Side-chain substitutions in a minibinder against a bacteriophage protein

The target was a bacteriophage protein from Hyphomicrobiales, or possibly one domain of it.

Target sequence: MLASAFESYRQAIKSRHLSLVWHGYGSAIFLEIGELSTQQRRDGSDGNPKGEYTVMIEWSWRIESEAAILAGSWTDEQNWDEIFEPLVGRRIEDVVLFARLPELSITLEKGRYFTSFMTAEGQPAWTIFRNSRDDGKVSSISVVAGHVVEAFE

Starting sequence of the 65-residue minibinder: MKEVVRRLEGYAKLAKEQPEKVDFRELYILVKKINRDDADELAYDKDPEELEQTIEQLIERFKAQ

Predicted starting complex, target first:
């Protein structure tokens, strides 16, 4: 039986923890999942820690409890570290797609959800990177033309 | 490498002239194929002016290879 590319990523991630959250350009957010590793940059300096998987949400996200939206990409950026701190270290219970143009929701233990939620034209702008494969190459999944598509590096 | 540089030159112009049209995901993935740490440096930029500057630095870095 052939599993979808998304299902392969989902199953691998469910066994892991959220290890680091950092934010990038605009309101882009990066969730590093699993064992962190470092790399040297081309100039010999230390590179950023990378998880076994990385979830990138390009610009629009929110954090939910069972009953409420607790924060999101419109929350004052200076408060983001405080918001992320209690989430780091939690086990990932599930990764799900929702809506017809699929958005991504990551279920963390103790009833927290990290969710993509795009509100402007384009595709749902999330990507999951598989940073370590048997052949040492990286692959990813994202939404292209309304469908989850896998790309190989 | 020449095609990557050509595409980066396009992104630098777009970041300068029409920053709202920059597809950050495509740009990030393009650079990540070369070097993940360089791609992450794009992610650390906070506004379009910084993004353009980082792209220009990457263009020069990649041309030197």
């Amino acid at each position: 039986m052939l599993a979808s590319a998304f299902e392969s990523y989902r199953q691998a991630i469910k066994s892991r923890h959220l290890s680091l959250v950092w934010h990038g350009y605009g309101s882009a957010i990066f969730l590093e999942i699993g064992e962190l590793s470092t790399q040297q940059r081309r100039d010999g300096s230390d590179g950023n820690p990378k998880g076994e998987y990385t979830v990138m949400i390009e610009w629009s996200w929110r954090i939910e409890s069972e009953a409420a939206i607790l924060a999101g990409s419109w929350t004052d950026e200076q408060n983001w570290d405080e918001i992320f701190e209690p989430l780091v270290g939690r086990r990932i219970e599930d990764v799900v797609l929702f809506a017809r143009l699929p958005e991504l929701s990551i279920t963390l233990e103790k009833g927290r959800y990290f969710t993509s939620f795009m509100t402007a034209e384009g595709q749902p702008a999330w990507t999951i990177f598989r940073n370590s494969r048997d052949d040492g190459k990286v692959s990813s999944i994202s939404v292209v033309a309304g469908h989850v598509v896998e790309a190989f590096e | 490498m020449k095609e990557v540089v050509r595409r980066l030159e396009g992104y630098a112009k777009l970041a300068k002239e029409q920053p709202e049209k920059v597809d950050f995901r495509e740009l990030y993935i393009l650079v990540k194929k070369i070097n993940r740490d360089d791609a992450d440096e794009l992610a650390y930029d906070k506004d379009p002016e910084e993004l353009e500057q980082t792209i220009e630095q990457l263009i020069e870095r990649f041309k030197a290879q």

All structures and changes in binding described here were predicted by computation, and none was measured.

The first candidate changed Tyr44 to Asn in helix 3 of the binder, and predicted binding was weaker than for the starting design, which remained the parent (the best design so far). Tyr44 had rested against target Trp22 and Asn48 and formed a hydrogen bond with the latter. The variant could not be placed reliably on the target. Asparagine can still form hydrogen bonds, so the loss of the broad aromatic ring was the likelier cause.

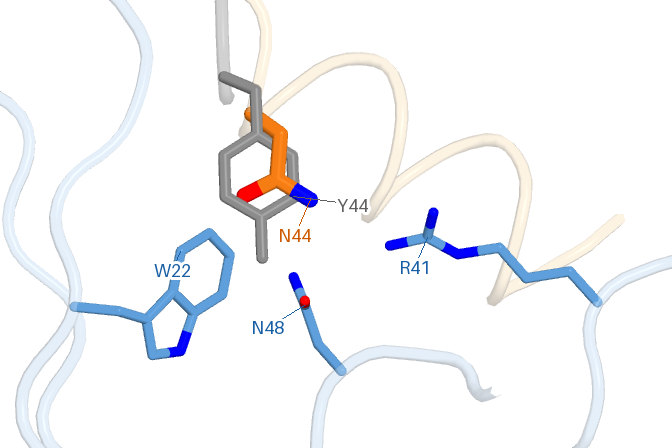
Binder Tyr44 to Asn, with the old side chain in gray, the new one in orange and target Trp22, Arg41 and Asn48 in blue. Throughout, dashed lines are the polar contacts of just the one model drawn; only those that persist from model to model count as bonds in the text.

The second candidate combined Phe24 to Leu in helix 2 with Glu41 to Leu in helix 3, and its predicted affinity was far lower. In the parent, Phe24 lay against target Tyr25 and Glu58, while Glu41 formed a salt bridge with target Arg41. No dependable binding mode emerged, and the loss of the ring, the charge or both could have been responsible.

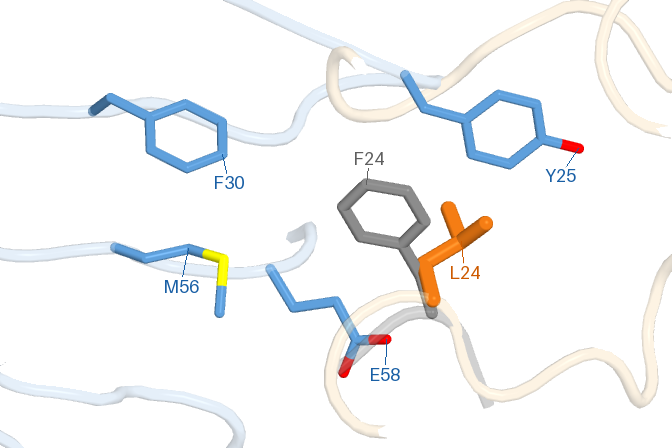
Phe24 to Leu, overlaid on the parent's pose, with target Tyr25, Phe30, Met56 and Glu58.

With Asp37 to Val in helix 3 and Arg61 to Ile in helix 4, the modelled interface improved greatly. Position 37 gave up a salt bridge with target Lys50 and instead packed against target Gln39 and Arg41. Arg61 had made no consistent contact, whereas Ile61 reached target Arg42. Elsewhere, binder Tyr28 gained a hydrogen bond to target Lys50, and binder Arg36 no longer sat close to that lysine's like charge, although hydrogen bonds to target Asn131 and His23 were lost. The branched hydrocarbon side chains probably suited the nonpolar stems of the long polar residues in this target loop. Neither substitution was tested alone, and both were carried forward.

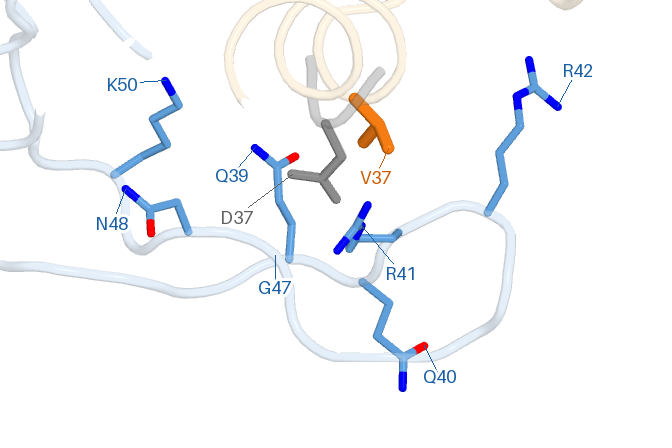
Asp37 to Val beside target Gln39, Arg41, Arg42 and Lys50.

Arg36 to Leu and Tyr44 to Trp, both in helix 3, gave a candidate that greatly underperformed the new parent in silico. Arg36 had been hydrogen-bonded to target Gln39, and Tyr44 had lain against target Trp22 and Arg41 while bonding to the backbone of target Asn48. Leucine has no polar group, and tryptophan is bulkier than tyrosine and lacks its hydroxyl, but the complex was too uncertain to show which mattered.

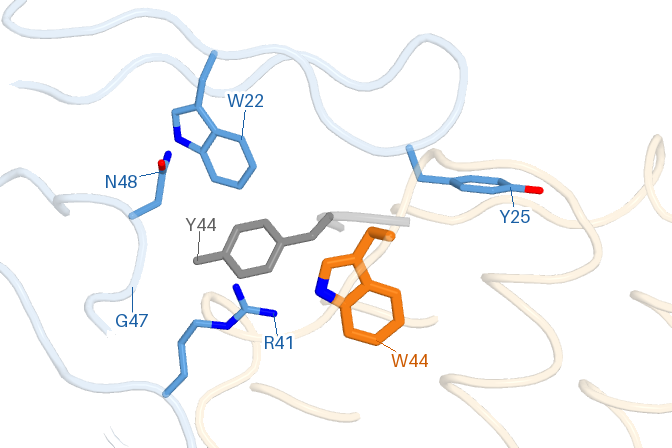
Tyr44 to Trp, overlaid on the parent's pose, with target Trp22, Arg41 and Asn48.

Changing Lys32 to Tyr in helix 2 made predicted binding much weaker. The tyrosine kept the lysine's contact with target Phe129, reached target Val138 and formed a hydrogen bond with target Asn131. Other contacts shifted, however. Binder Arg36 gained a salt bridge with target Glu32, among other new polar contacts, but binder Arg25 left target Met56, and binder Tyr28 and Asp40 lost their polar links to target Lys50. These losses may have outweighed the local gains.

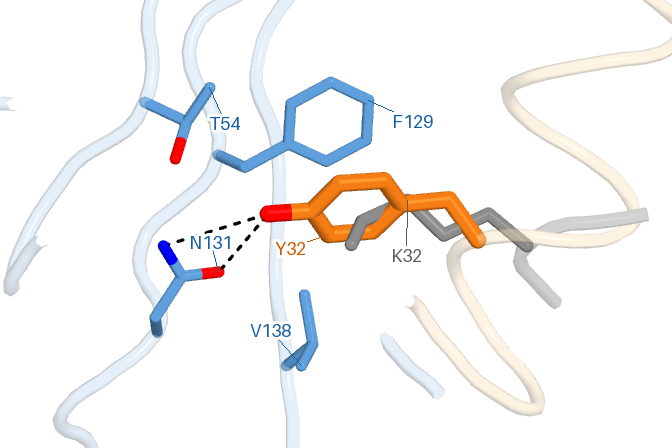
Lys32 to Tyr with target Thr54, Phe129, Asn131 and Val138.

The next candidate paired Asn35 to Trp, in the loop before helix 3, with Glu41 to Trp, and the modelled interface deteriorated sharply. Asn35 had only grazed target Arg42, while Glu41 had paired with target Arg41. No credible complex was obtained, perhaps because the large rings were hard to accommodate or because the salt bridge was gone.

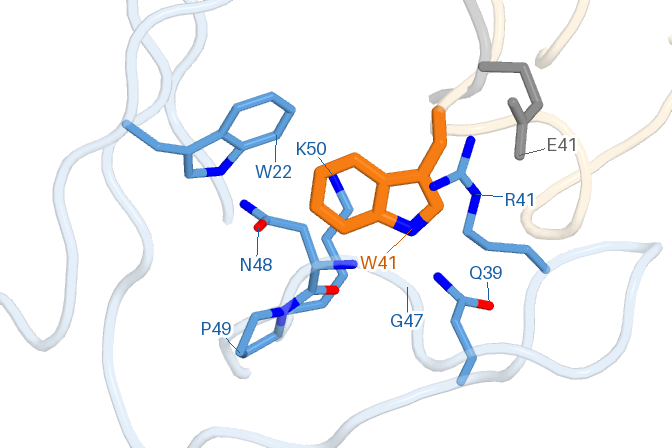
Glu41 to Trp, overlaid on the parent's pose, with target Trp22, Gln39, Arg41 and Lys50.

Predicted affinity was far lower after the substitution of Tyr44 to Asp. The aspartate formed a salt bridge with target Arg41, but the packing against target Trp22 and the hydrogen bond to the backbone of target Asn48 disappeared. Together with the asparagine variant, this suggested that a short polar side chain could not replace the ring, even when its charge complemented the target.

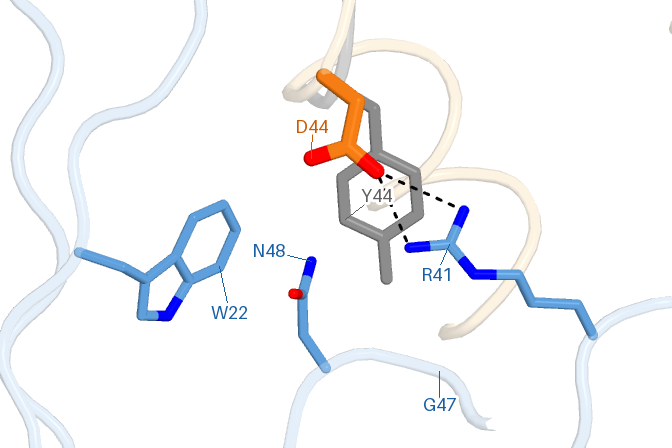
Tyr44 to Asp with target Trp22, Arg41, Gly47 and Asn48.

Ala43 to Val, in helix 3, led to much weaker predicted binding. The alanine had sat against target Trp22 and Phe30, with its backbone hydrogen-bonded to that of target Tyr25. The variant's position on the target was uncertain. Where main chains approach this closely, there was probably too little room for a branched side chain.

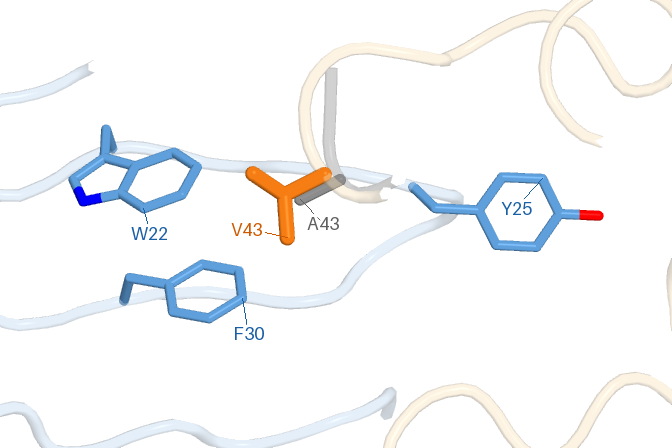
Ala43 to Val with target Trp22, Tyr25 and Phe30.

A candidate carrying only Phe24 to Met underperformed by a wide margin in silico. The phenylalanine had contacted target Tyr25, and with methionine no reliable binding mode was found. Methionine, like the leucine tried earlier, is hydrophobic, so the position appeared to need the flat, rigid surface of a ring as well.

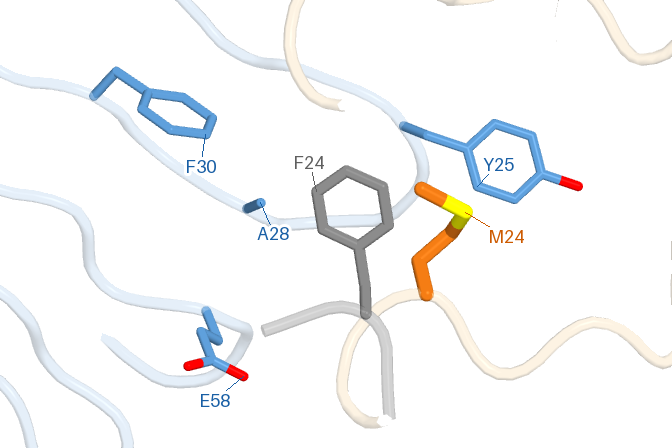
Phe24 to Met with target Tyr25, Ala28, Phe30 and Glu58.

When Arg25 to Ser in helix 2 was combined with Tyr44 to Leu, the modelled interface deteriorated severely. Arg25 had stretched across target Met56 and Ala125 and formed hydrogen bonds with target Thr127 and Ser142. Serine is presumably too short to do the same, and leucine lacks the ring and hydroxyl of Tyr44. The variant could not be positioned with confidence, and the two effects were not separated.

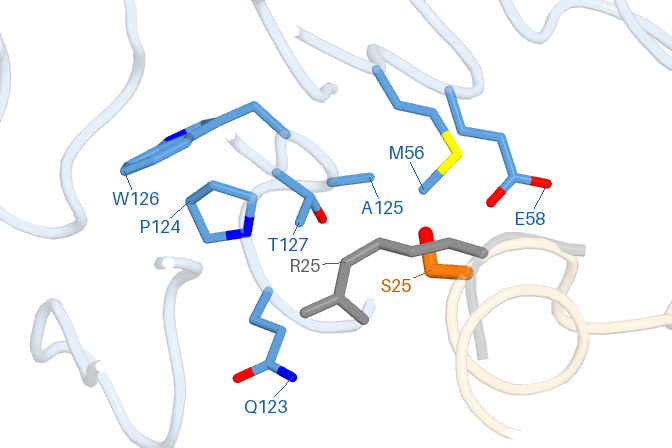
Arg25 to Ser, overlaid on the parent's pose, with target Met56, Glu58, Ala125 and Thr127.

Arg25 to Asn together with Lys32 to Ile gave far lower predicted affinity. Both substitutions shortened a side chain and removed a positive charge from helix 2, where the original residues had met target Met56 and Phe129, respectively. Lost reach at position 25 would also fit the serine variant, but without a trustworthy structure or a single substitution this remained conjecture.

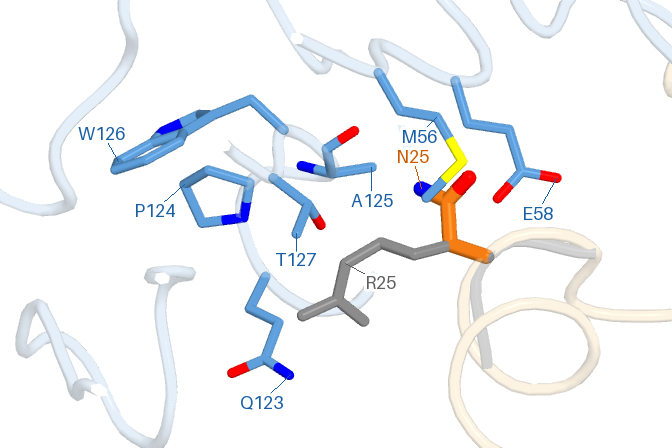
Arg25 to Asn, overlaid on the parent's pose, with target Met56, Glu58, Ala125 and Thr127.

For Asp38 to Val in helix 3 with Ile61 to Val, predicted binding was much weaker. Both parent residues had engaged target Arg42, the aspartate through a salt bridge and the isoleucine through packing. Removing the charge and trimming the hydrophobic side chain may have loosened the hold on that arginine, although the complex was too poorly defined to confirm this.

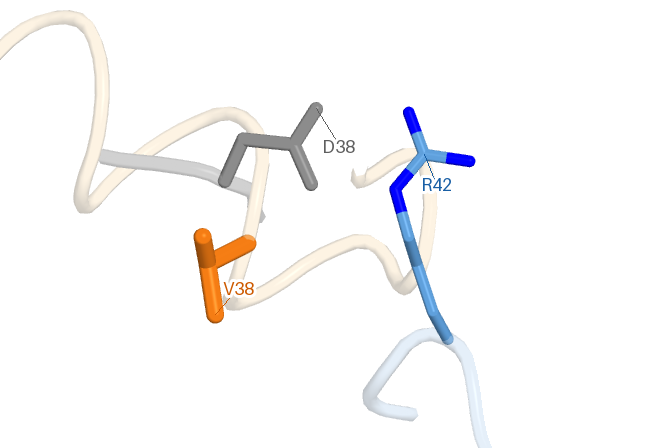
Asp38 to Val, overlaid on the parent's pose, with target Arg42.

Lys32 to Tyr was then combined with Asp47 to Asn, in the loop before helix 4, and this candidate outperformed the parent in silico. Tyr32 again contacted target Phe129, Val138 and Asn131, but the earlier losses elsewhere did not recur, and binder Ile29 gained contact with target Thr127. Since Tyr32 alone had fared badly on the same parent, the difference lay with the removal of the charge at position 47. The contacts there did not explain it, as aspartate and asparagine both merely brushed target Tyr25. Both substitutions were retained.

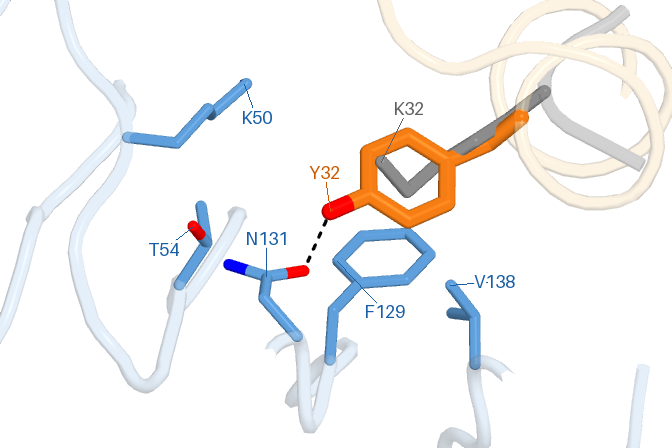
Lys32 to Tyr with target Lys50, Phe129, Asn131 and Val138.

With Tyr32 to Phe and Ile61 to Tyr, the modelled interface deteriorated markedly. Phenylalanine lacks the hydroxyl needed for the hydrogen bond to target Asn131, and tyrosine at position 61 put a much larger group where isoleucine had met target Arg42. Either could have accounted for the lack of a well-defined complex.

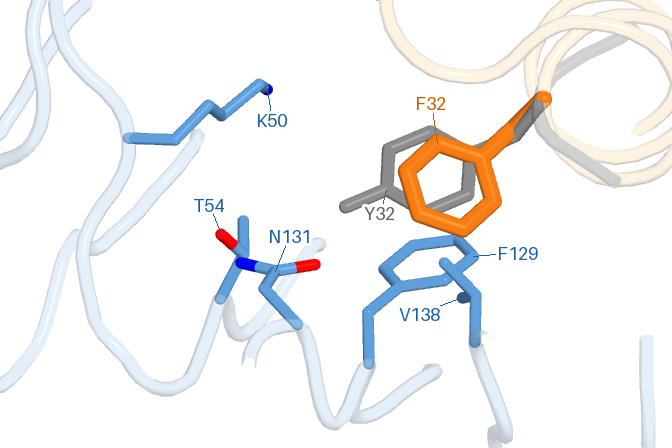
Tyr32 to Phe, overlaid on the parent's pose, with target Phe129, Asn131 and Val138.

Asp45 to Ala, in the loop after helix 3, gave higher predicted affinity and was carried forward. Both residues lay against target Tyr25, and the contacts showed no change that explained the gain. One possibility is that a methyl group was easier to shield from water beside the aromatic ring than a carboxylate.

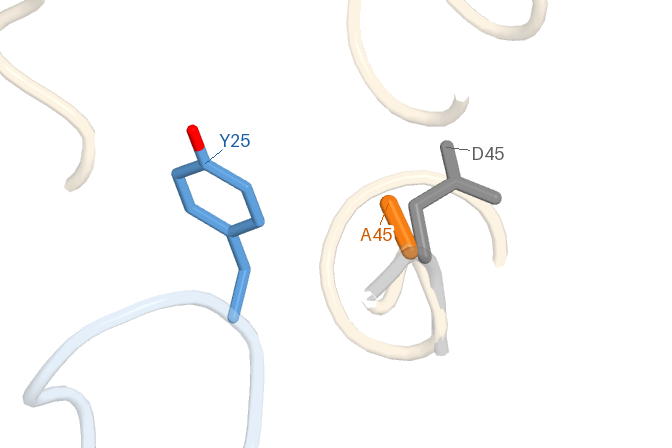
Asp45 to Ala beside target Tyr25.

Arg25 to Tyr with Ala43 to Thr made predicted binding far weaker. The new tyrosine packed against target Met56, Glu58, Ala125 and Trp126 and formed hydrogen bonds with target Trp126 and Thr127, but the backbone hydrogen bond to Glu58 was lost. Thr43 still touched target Trp22 and Phe30, yet no longer bonded to the backbone of target Tyr25. Threonine branches as valine does, so crowding at position 43 was a plausible cause, though a cost at position 25 could not be excluded.

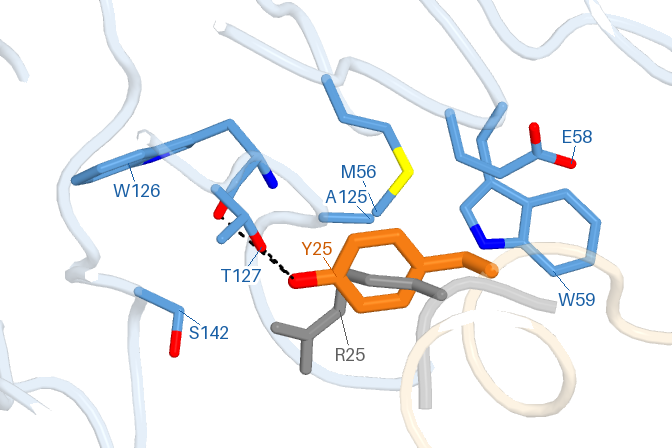
Arg25 to Tyr with target Met56, Glu58, Ala125, Trp126 and Thr127.

Pro48 to Ile, in helix 4, left predicted affinity essentially unchanged, and the parent was kept. Either side chain made only glancing contact with target Tyr25, consistent with a position at the margin of the interface. Binder Ala45 lost its contact with that tyrosine at no evident cost.

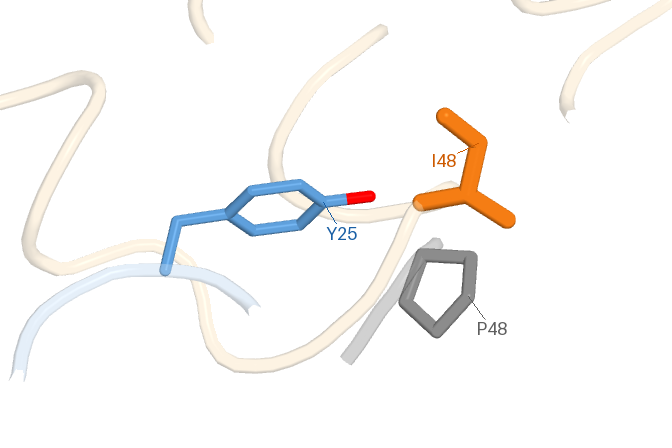
Pro48 to Ile near target Tyr25.

On changing Tyr28 to Trp in helix 2, the modelled interface improved, and the substitution was kept. Tryptophan occupied the same patch of target Phe30, Met56 and Phe129 but gave up the hydrogen bond to target Lys50. Its larger ring may have covered this hydrophobic surface more fully. Neighbouring contacts also rearranged: binder Arg36 gained a salt bridge with target Glu32 and a hydrogen bond to target Thr54, and binder Arg25 bonded to the backbone of target Trp126 while losing its link to target Glu58. Binder Ile29 and Val37 lost contact with target Thr127 and Arg41, respectively.

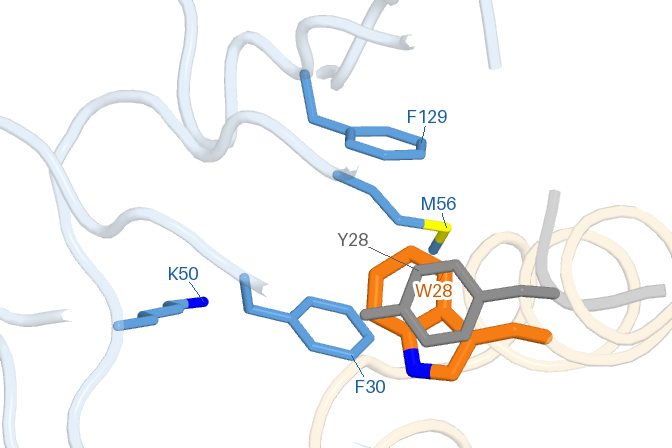
Tyr28 to Trp with target Phe30, Lys50, Met56 and Phe129.

This candidate was the best overall, with far stronger predicted binding than the starting design and a confidently modelled interface. It carried Tyr28 to Trp, Lys32 to Tyr, Asp37 to Val, Asp45 to Ala, Asp47 to Asn and Arg61 to Ile.

Final sequence: MKEVVRRLEGYAKLAKEQPEKVDFRELWILVYKINRVDADELAYAKNPEELEQTIEQLIEIFKAQ

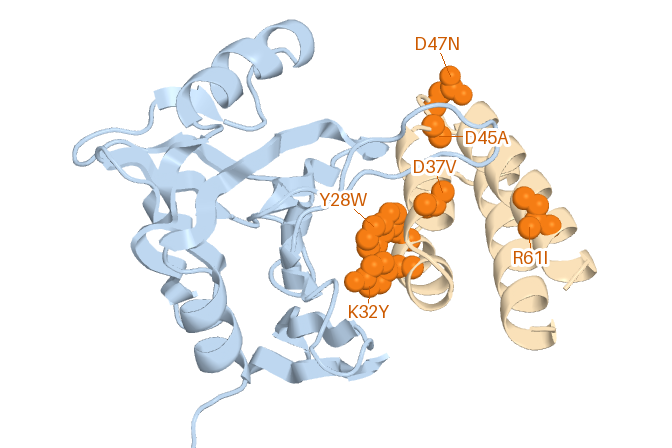
The final complex, with the target in pale blue, the binder in pale orange and the side chains that differ from the start as orange spheres.

Overall, the predictions favored a binder that covered the target's strands with aromatic side chains: Phe24 against target Tyr25, Trp28 over target Phe30, Met56 and Phe129, and Tyr44 against target Trp22. Tyr32 extended this cover to target Val138, but was favored only in company with Asn47. Alanine suited position 43, where the backbones met, and position 45 beside target Tyr25. Along the target loop from Gln39 to Arg42, the preferred designs combined hydrophobic Val37 and Ile61 with acidic Asp38 and Glu41. They also kept the long, hydrogen-bonding side chains of binder Arg25 and Arg36, although the evidence for these six positions came only from paired substitutions. The predictions argued against removing the ring at binder position 24 or 44, placing a branched side chain at 43, and accepting a new local contact at the expense of established ones.